Refining a minibinder against a NIPSNAP domain

A valine amid glutamines and glutamates offers a small greasy foothold on one helix of the target, a NIPSNAP domain-containing protein from Alkalihalobacillus. An 83-residue minibinder is modelled against this site. All structures and outcomes here are computed, and none has been checked by experiment.

Target sequence: MTKELQIFMEYKVKQEMIEEYEKLMSSILQQLEVLGATDINWFVASDQPYLYVEMFKVETHRQYEEIKQIRQSTSEPIFGKMIPLIEGGEKKIHCWAFERKE

Starting binder: SLRRRMEDLVRQIEEVLGREGVTEQQKKGLSEAREALKRGEFEKKIKLARSLVTADFEPTGDRAIVEILKEAYRIGYELAELQ

Structure prediction before any mutation:
Amino acid sequence: MTKELQIFMEYKVKQEMIEEYEKLMSSILQQLEVLGATDINWFVASDQPYLYVEMFKVETHRQYEEIKQIRQSTSEPIFGKMIPLIEGGEKKIHCWAFERKE
Amino acid sequence: SLRRRMEDLVRQIEEVLGREGVTEQQKKGLSEAREALKRGEFEKKIKLARSLVTADFEPTGDRAIVEILKEAYRIGYELAELQ
């Protein structure tokens, strides 16, 4: 039985690019939905400037691996547009998958 | 069944293609999704379909199109499991 995975994506946005980043995020979140993500949430850290977190669920490890790979690809039509806005580029888009223990 | 879901999705695409207000970019993307469901090359065509229906900084407003692409991606994942 494959357990649902809770995904966290974490990155810092370049200070001068915050407005552009936030405008793009509606498209980013919709693309996550298209790829199979559910319970999608978007946060900024309350005590660390420019640090953003996306939280969402996927059904399988395969979906997680694909989303992780896609989010780091500069050639993606929508996701690739986010990468130049991120401090440190694609290598600093961190992504982890967790299984619920309850 | 997977085949029935693919056939239903083709019908959904054709219904949406017949609506007024569907942009040329959306029509092209939906047509690519339909071809993927009928003929294969699924991974390539579904990715192209997704890119064609999404504006740079605006989400796609038509929920029918979003739901079509979601289901197309689910089917693609399931087909990959069969190979």

The binder meets the target through its third helix, its fourth helix and the loop between them. Every change is made in the binder, and each variant is compared with the template, the best design so far.

The first variant combines V66K and A80W in helix 4, where Val66 rests against target Gln30 and Ala80 grazes target Arg62. Predicted binding is greatly reduced. No reliable complex emerges, perhaps because a long charged side chain or a bulky ring does not fit.

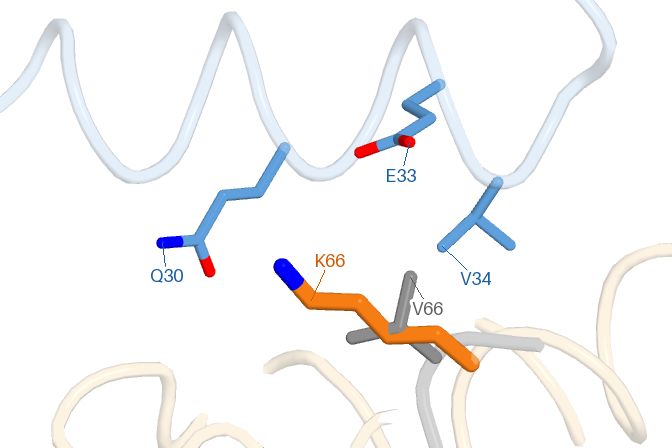
V66K beside target Gln30, Glu33 and Val34, with the old side chain gray, the new one orange and target residues blue. Throughout, dashed lines are the polar contacts of just the one model drawn; the text goes by what most predictions agree on, which may be fewer bonds.

Next come R50A, T60Q, R63A and Y77W. In helix 3, Arg50 hydrogen-bonds to target Gln31, touches Val34 and pairs with Glu76. Loop residue Thr60 makes a backbone hydrogen bond to target Gln30. In helix 4, Arg63 pairs with target Glu33, while Tyr77 hydrogen-bonds to the target's Leu35 backbone and lies against Gln63 and Glu66. The set is predicted to be strongly deleterious. Its placement is uncertain, and losing both arginines' salt bridges is a plausible cause.

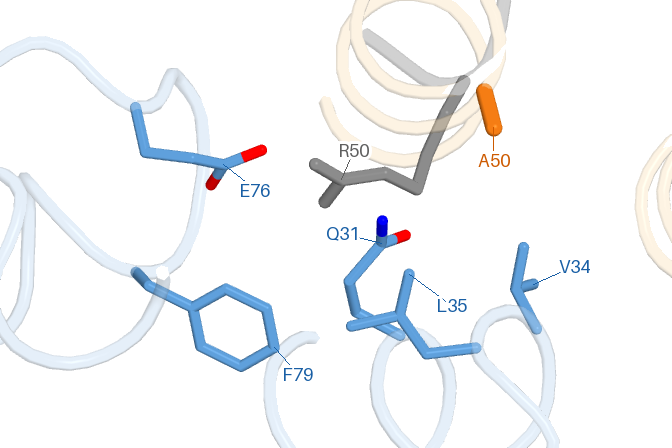
R50A with target Gln31, Val34 and Glu76.

F57W enlarges a loop residue that skims target Ser27, and V66D replaces the valine against target Gln30. The modelled interaction gets much weaker, with no dependable arrangement. An aspartate may be repelled by target Glu33, though the larger ring could also be responsible.

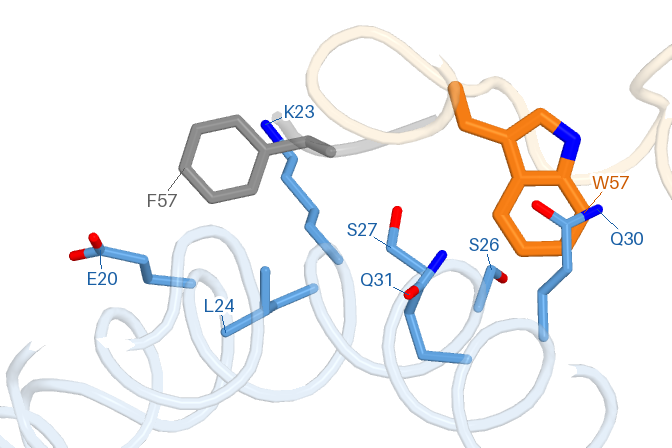
F57W laid onto the template's pose, near target Ser26, Ser27 and Gln30.

E58L alters a loop residue with no lasting target contact, and Y77W again replaces the tyrosine bonded to target Leu35. Predicted binding is reduced. Leu58 only brushes target Gln30, and Trp77 lies against target Arg62 and Glu66 without the backbone bond. Binder Tyr73 gains a hydrogen bond to target Glu66 but leaves Val34, and binder Thr54 and Pro59 also lose contacts, suggesting a less snug fit.

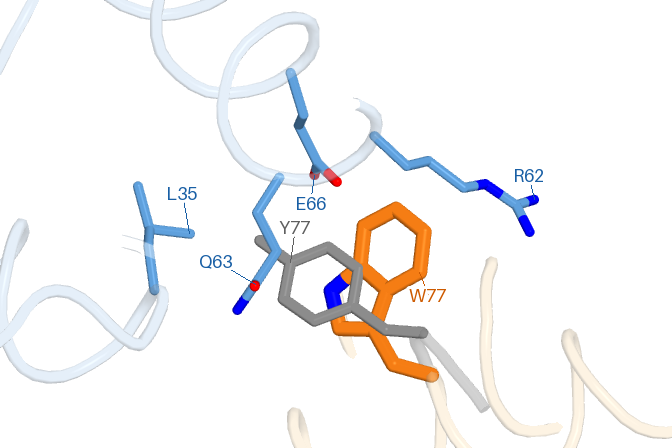
Y77W with target Leu35, Arg62, Gln63 and Glu66.

Y77W is then paired with R63G, at the arginine that bridges to target Glu33. Predicted binding falls steeply, and the binder cannot be placed with confidence. Glycine removes the charge and tends to destabilize helices, which may explain it.

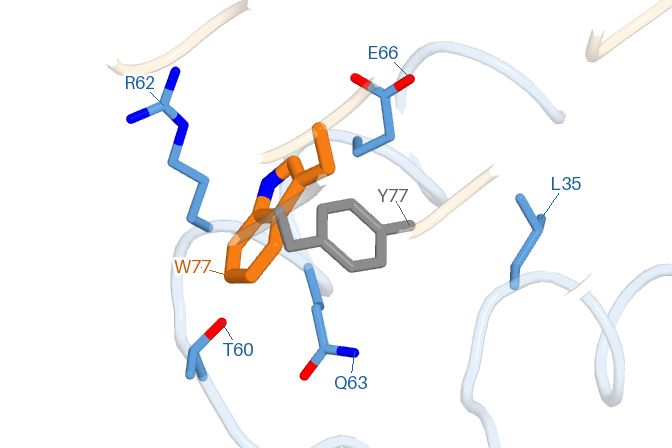
Y77W among target Leu35, Arg62, Gln63 and Glu66.

R50Y, D56F, A80Y and E81Y install aromatic rings. Arg50 pairs with target Glu76, loop residue Asp56 has no regular partner, and at the end of helix 4 Ala80 grazes target Arg62 while Glu81 forms a salt bridge with it. Together they are predicted to be highly deleterious. No trustworthy complex forms, possibly because bulk displaces complementary charge.

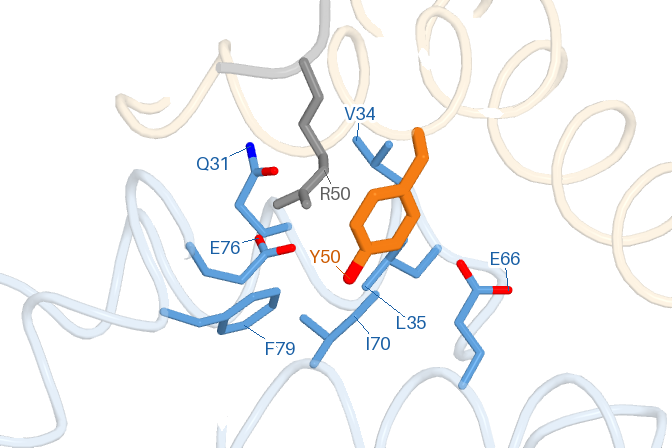
R50Y laid onto the template's pose, near target Gln31, Val34 and Glu76.

R50E and E81R reverse the charges facing target Glu76 and Arg62, respectively. The modelled interaction gets far weaker. The binding mode is unresolved, but like charges would now face each other at both sites.

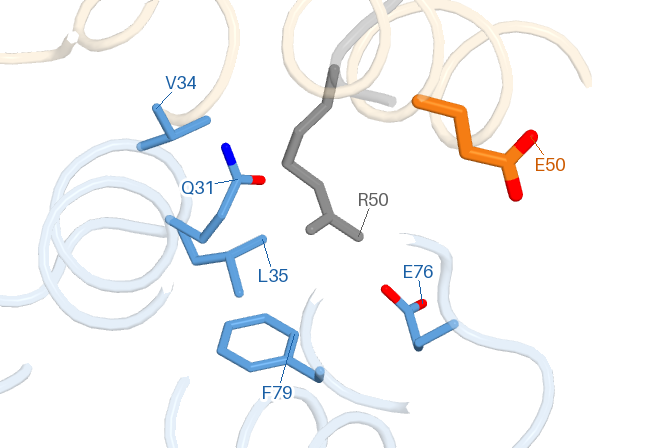
R50E laid onto the template's pose, near target Gln31 and Glu76.

Another variant carries S51N, F57G, P59E and Y77W. Ser51 in helix 3 just reaches target Pro77, Phe57 skims target Ser27, Pro59 in the loop leans on target Ser26 and Gln30, and Tyr77 bonds to target Leu35. Predicted binding is improved, and this becomes the template. Asn51 settles against target Pro77, and the Gly57 backbone hydrogen-bonds to target Lys81. Binder Glu59 hydrogen-bonds to target Ser26 and makes a backbone bond with Ser27. Trp77 keeps the Leu35 bond and adds target Arg62. Although binder Arg50 slips off target Val34 and Thr54 loses its bond to target Gln31, the loop's new hydrogen bonds probably outweigh this. No single change can take the credit.

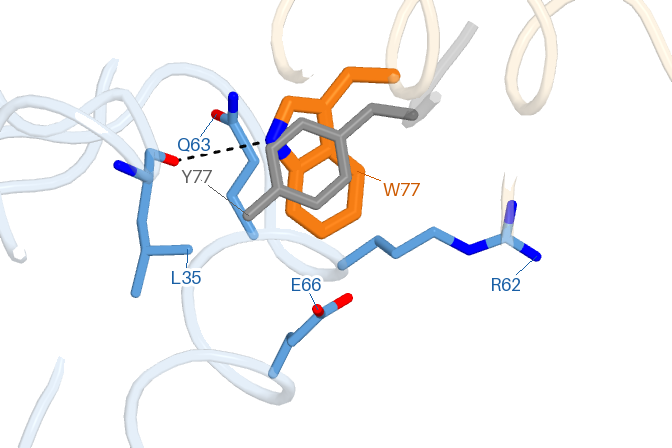
Y77W against target Leu35, Arg62, Gln63 and Glu66.

On this template come E59N, R63Y, E67S and Y73N. Binder Glu59 holds the two target serines; in helix 4, Arg63 pairs with target Glu33, Glu67 sits near that same negative charge, and Tyr73 covers target Val34 and Leu35. The combination is predicted to be deleterious. Asn59 loses the serine bonds, Tyr63 hydrogen-bonds to target Glu33, Ser67 makes no steady contact, and Asn73 bonds to the target's Leu35 backbone. Relieving the repulsion apparently cannot offset the lost loop bonds, salt bridge and hydrophobic cover.

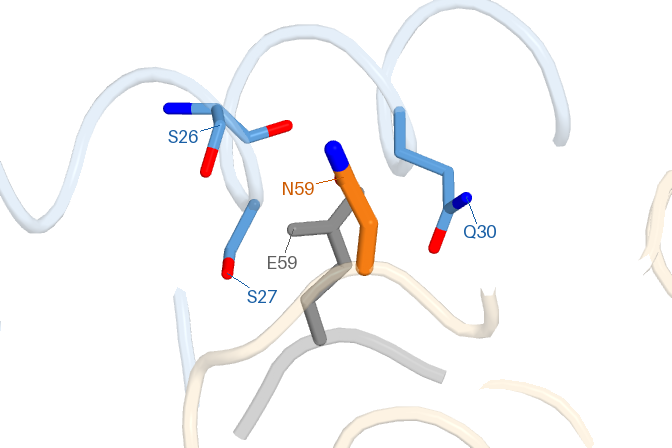
E59N with target Ser26, Ser27 and Gln30.

E59Y and Y73K revisit the serine-bound glutamate and the tyrosine over target Val34 and Leu35. The modelled interaction gets weaker. Tyr59 keeps the backbone bond with target Ser27 but not the bond to Ser26, and Lys73 turns to pair with target Glu66. Binder Gly57 and Trp77 lose their hydrogen bonds too, so a new salt bridge seems poor compensation.

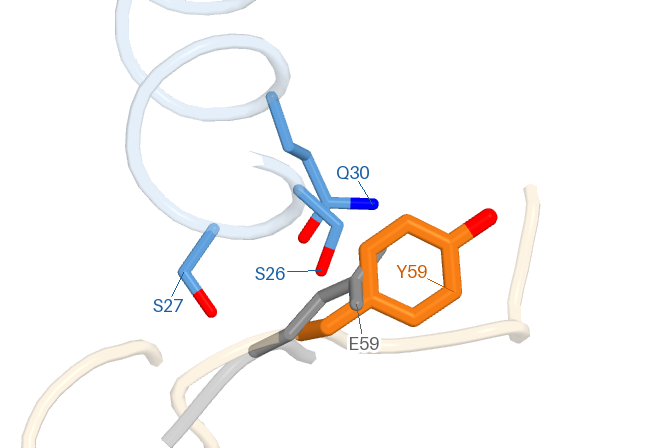
E59Y with target Ser26, Ser27 and Gln30.

N51P, E59R, R74P and W77F replace the residues contacting target Pro77, the serines, the target's own Glu59 and Leu35, respectively. Predicted binding is sharply reduced. The model finds no convincing complex, plausibly because prolines disrupt both helices.

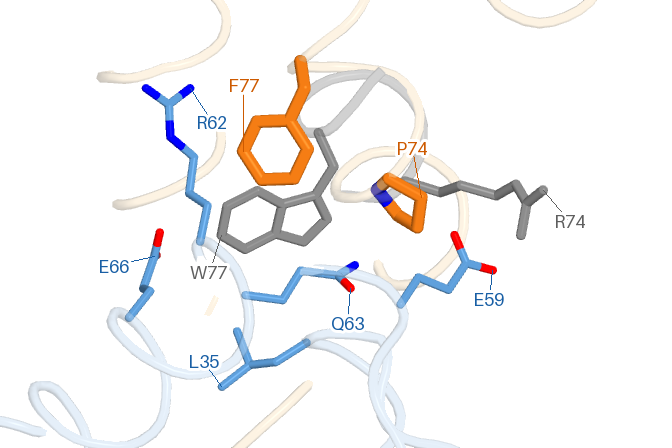
W77F and R74P laid onto the template's pose, near target Leu35, Glu59 and Glu66.

E58A and E59I stay within the loop, where Glu58 lightly touches target Ser27 and Ile78 and binder Glu59 bonds to the serines. The pair is predicted to be deleterious. Ala58 loses contact, Ile59 merely brushes target Gln30, and the hydrogen bonds of binder Gly57 and Trp77 disappear. A nonpolar side chain probably suits the serine hydroxyls poorly.

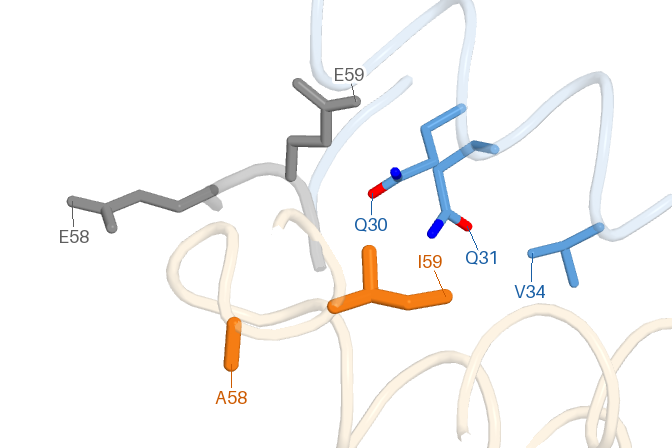
E59I and E58A near target Gln30, Gln31 and Val34, with the old binder laid onto the new pose.

R50A removes the arginine engaging target Gln31, Leu35 and Glu76, while W77Y restores tyrosine at the position bonded to target Leu35. Predicted binding is reduced. Ala50 scarcely reaches target Gln31 and Val34, and Tyr77 keeps the packing without the hydrogen bond. Since tyrosine makes that bond in the starting design, the missing arginine seems the likelier cause.

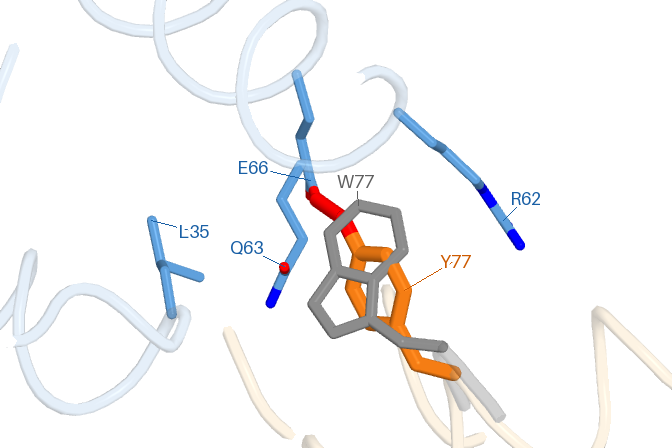
W77Y with target Leu35, Arg62, Gln63 and Glu66.

N51R, A55W, G57W and Y73F follow. Asn51 and, faintly, loop residue Ala55 touch target Pro77, Gly57 bonds to target Lys81, and Tyr73 covers target Val34 and Leu35. The modelled interaction gets much weaker. With no credible placement to inspect, crowding around the loop is only a guess.

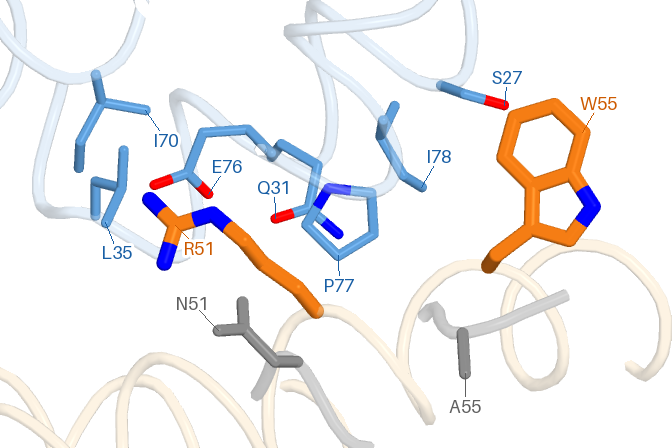
N51R and A55W near target Glu76, Pro77 and Ile78.

K47T changes a helix 3 lysine with no stable target contact, and T60I changes the loop threonine whose backbone bonds to target Gln30. Predicted binding is greatly improved, and the variant becomes the template. Ile60 keeps that bond and adds side-chain contact with Gln30, Thr47 grazes target Glu66 and Glu76, and binder Lys70 presses against target Val34. Isoleucine is branched like threonine but greasier, so it may better cover the glutamine's methylenes, though neither change is tested alone.

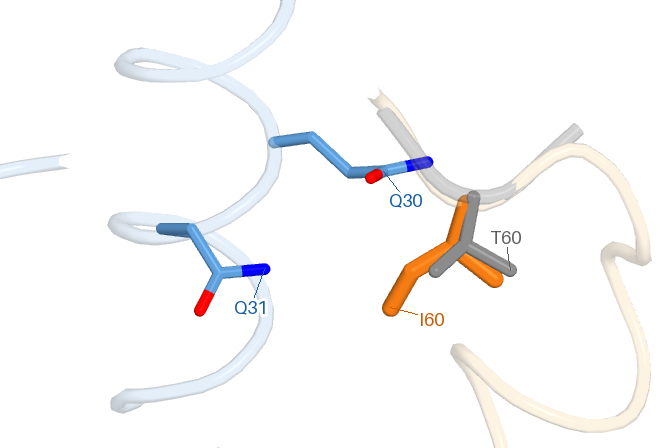
T60I with target Gln30 and Gln31.

T54I, I60H, Y73L and E81W alter the helix 3 threonine against target Ile78, the isoleucine on target Gln30, the tyrosine over target Val34 and Leu35, and a glutamate now only grazing target Thr60 and Arg62. They are predicted to be severely deleterious. No confident structure results, leaving the cause unclear.

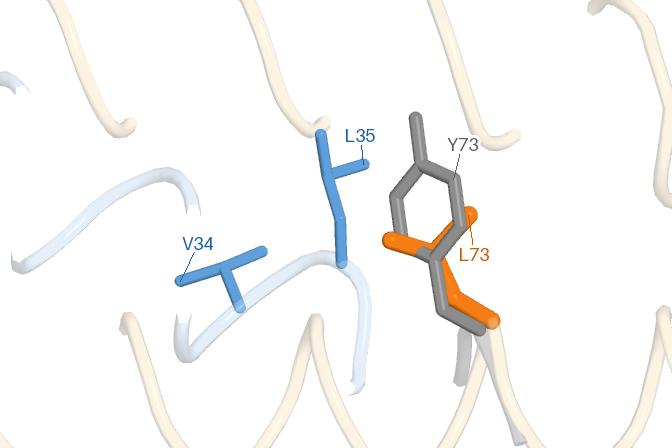
Y73L laid onto the template's pose, near target Val34 and Leu35.

The best design overall carries K47T, S51N, F57G, P59E, T60I and Y77W. Its modelled interface is confident, and its predicted binding is much stronger than at the start.

Final binder: SLRRRMEDLVRQIEEVLGREGVTEQQKKGLSEAREALKRGEFEKKITLARNLVTADGEEIGDRAIVEILKEAYRIGWELAELQ

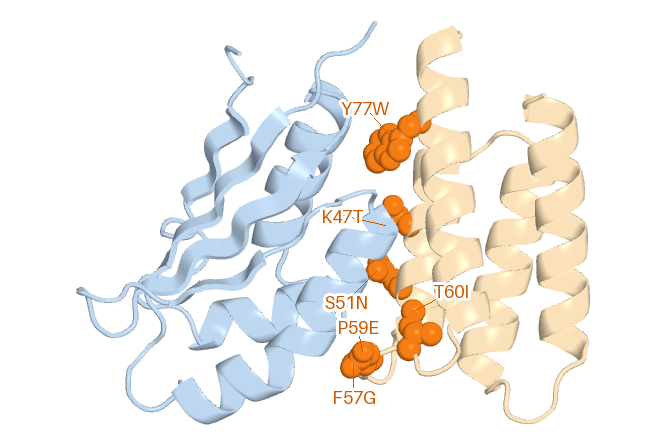
The final complex, with the target pale blue, the binder pale orange and side chains that differ from the start as orange spheres.

The predictions favor a binder that covers target Val34 and Leu35 with Leu69 and Tyr73 and meets the surrounding acids with positive charge: Arg50 for target Glu76, and Arg63 and Lys70 for target Glu33. In the loop they favor glycine at 57, a hydrogen-bonding glutamate at 59 for the target serines, and isoleucine at 60, which joins Val66 against target Gln30. Asn51 and Thr54 rest on target Pro77 and Ile78. Position 77 takes an aromatic ring against target Gln63 and Glu66, although tryptophan appears in both gains and losses and its bond to target Leu35 is absent from the final model.

The predictions disfavor variants that remove or reverse the interface salt bridges, put charge at 66 or polar residues at 73, place proline or glycine in the helices, or add large rings at 57 and 80. Because the changes always come in groups, these preferences remain inferences.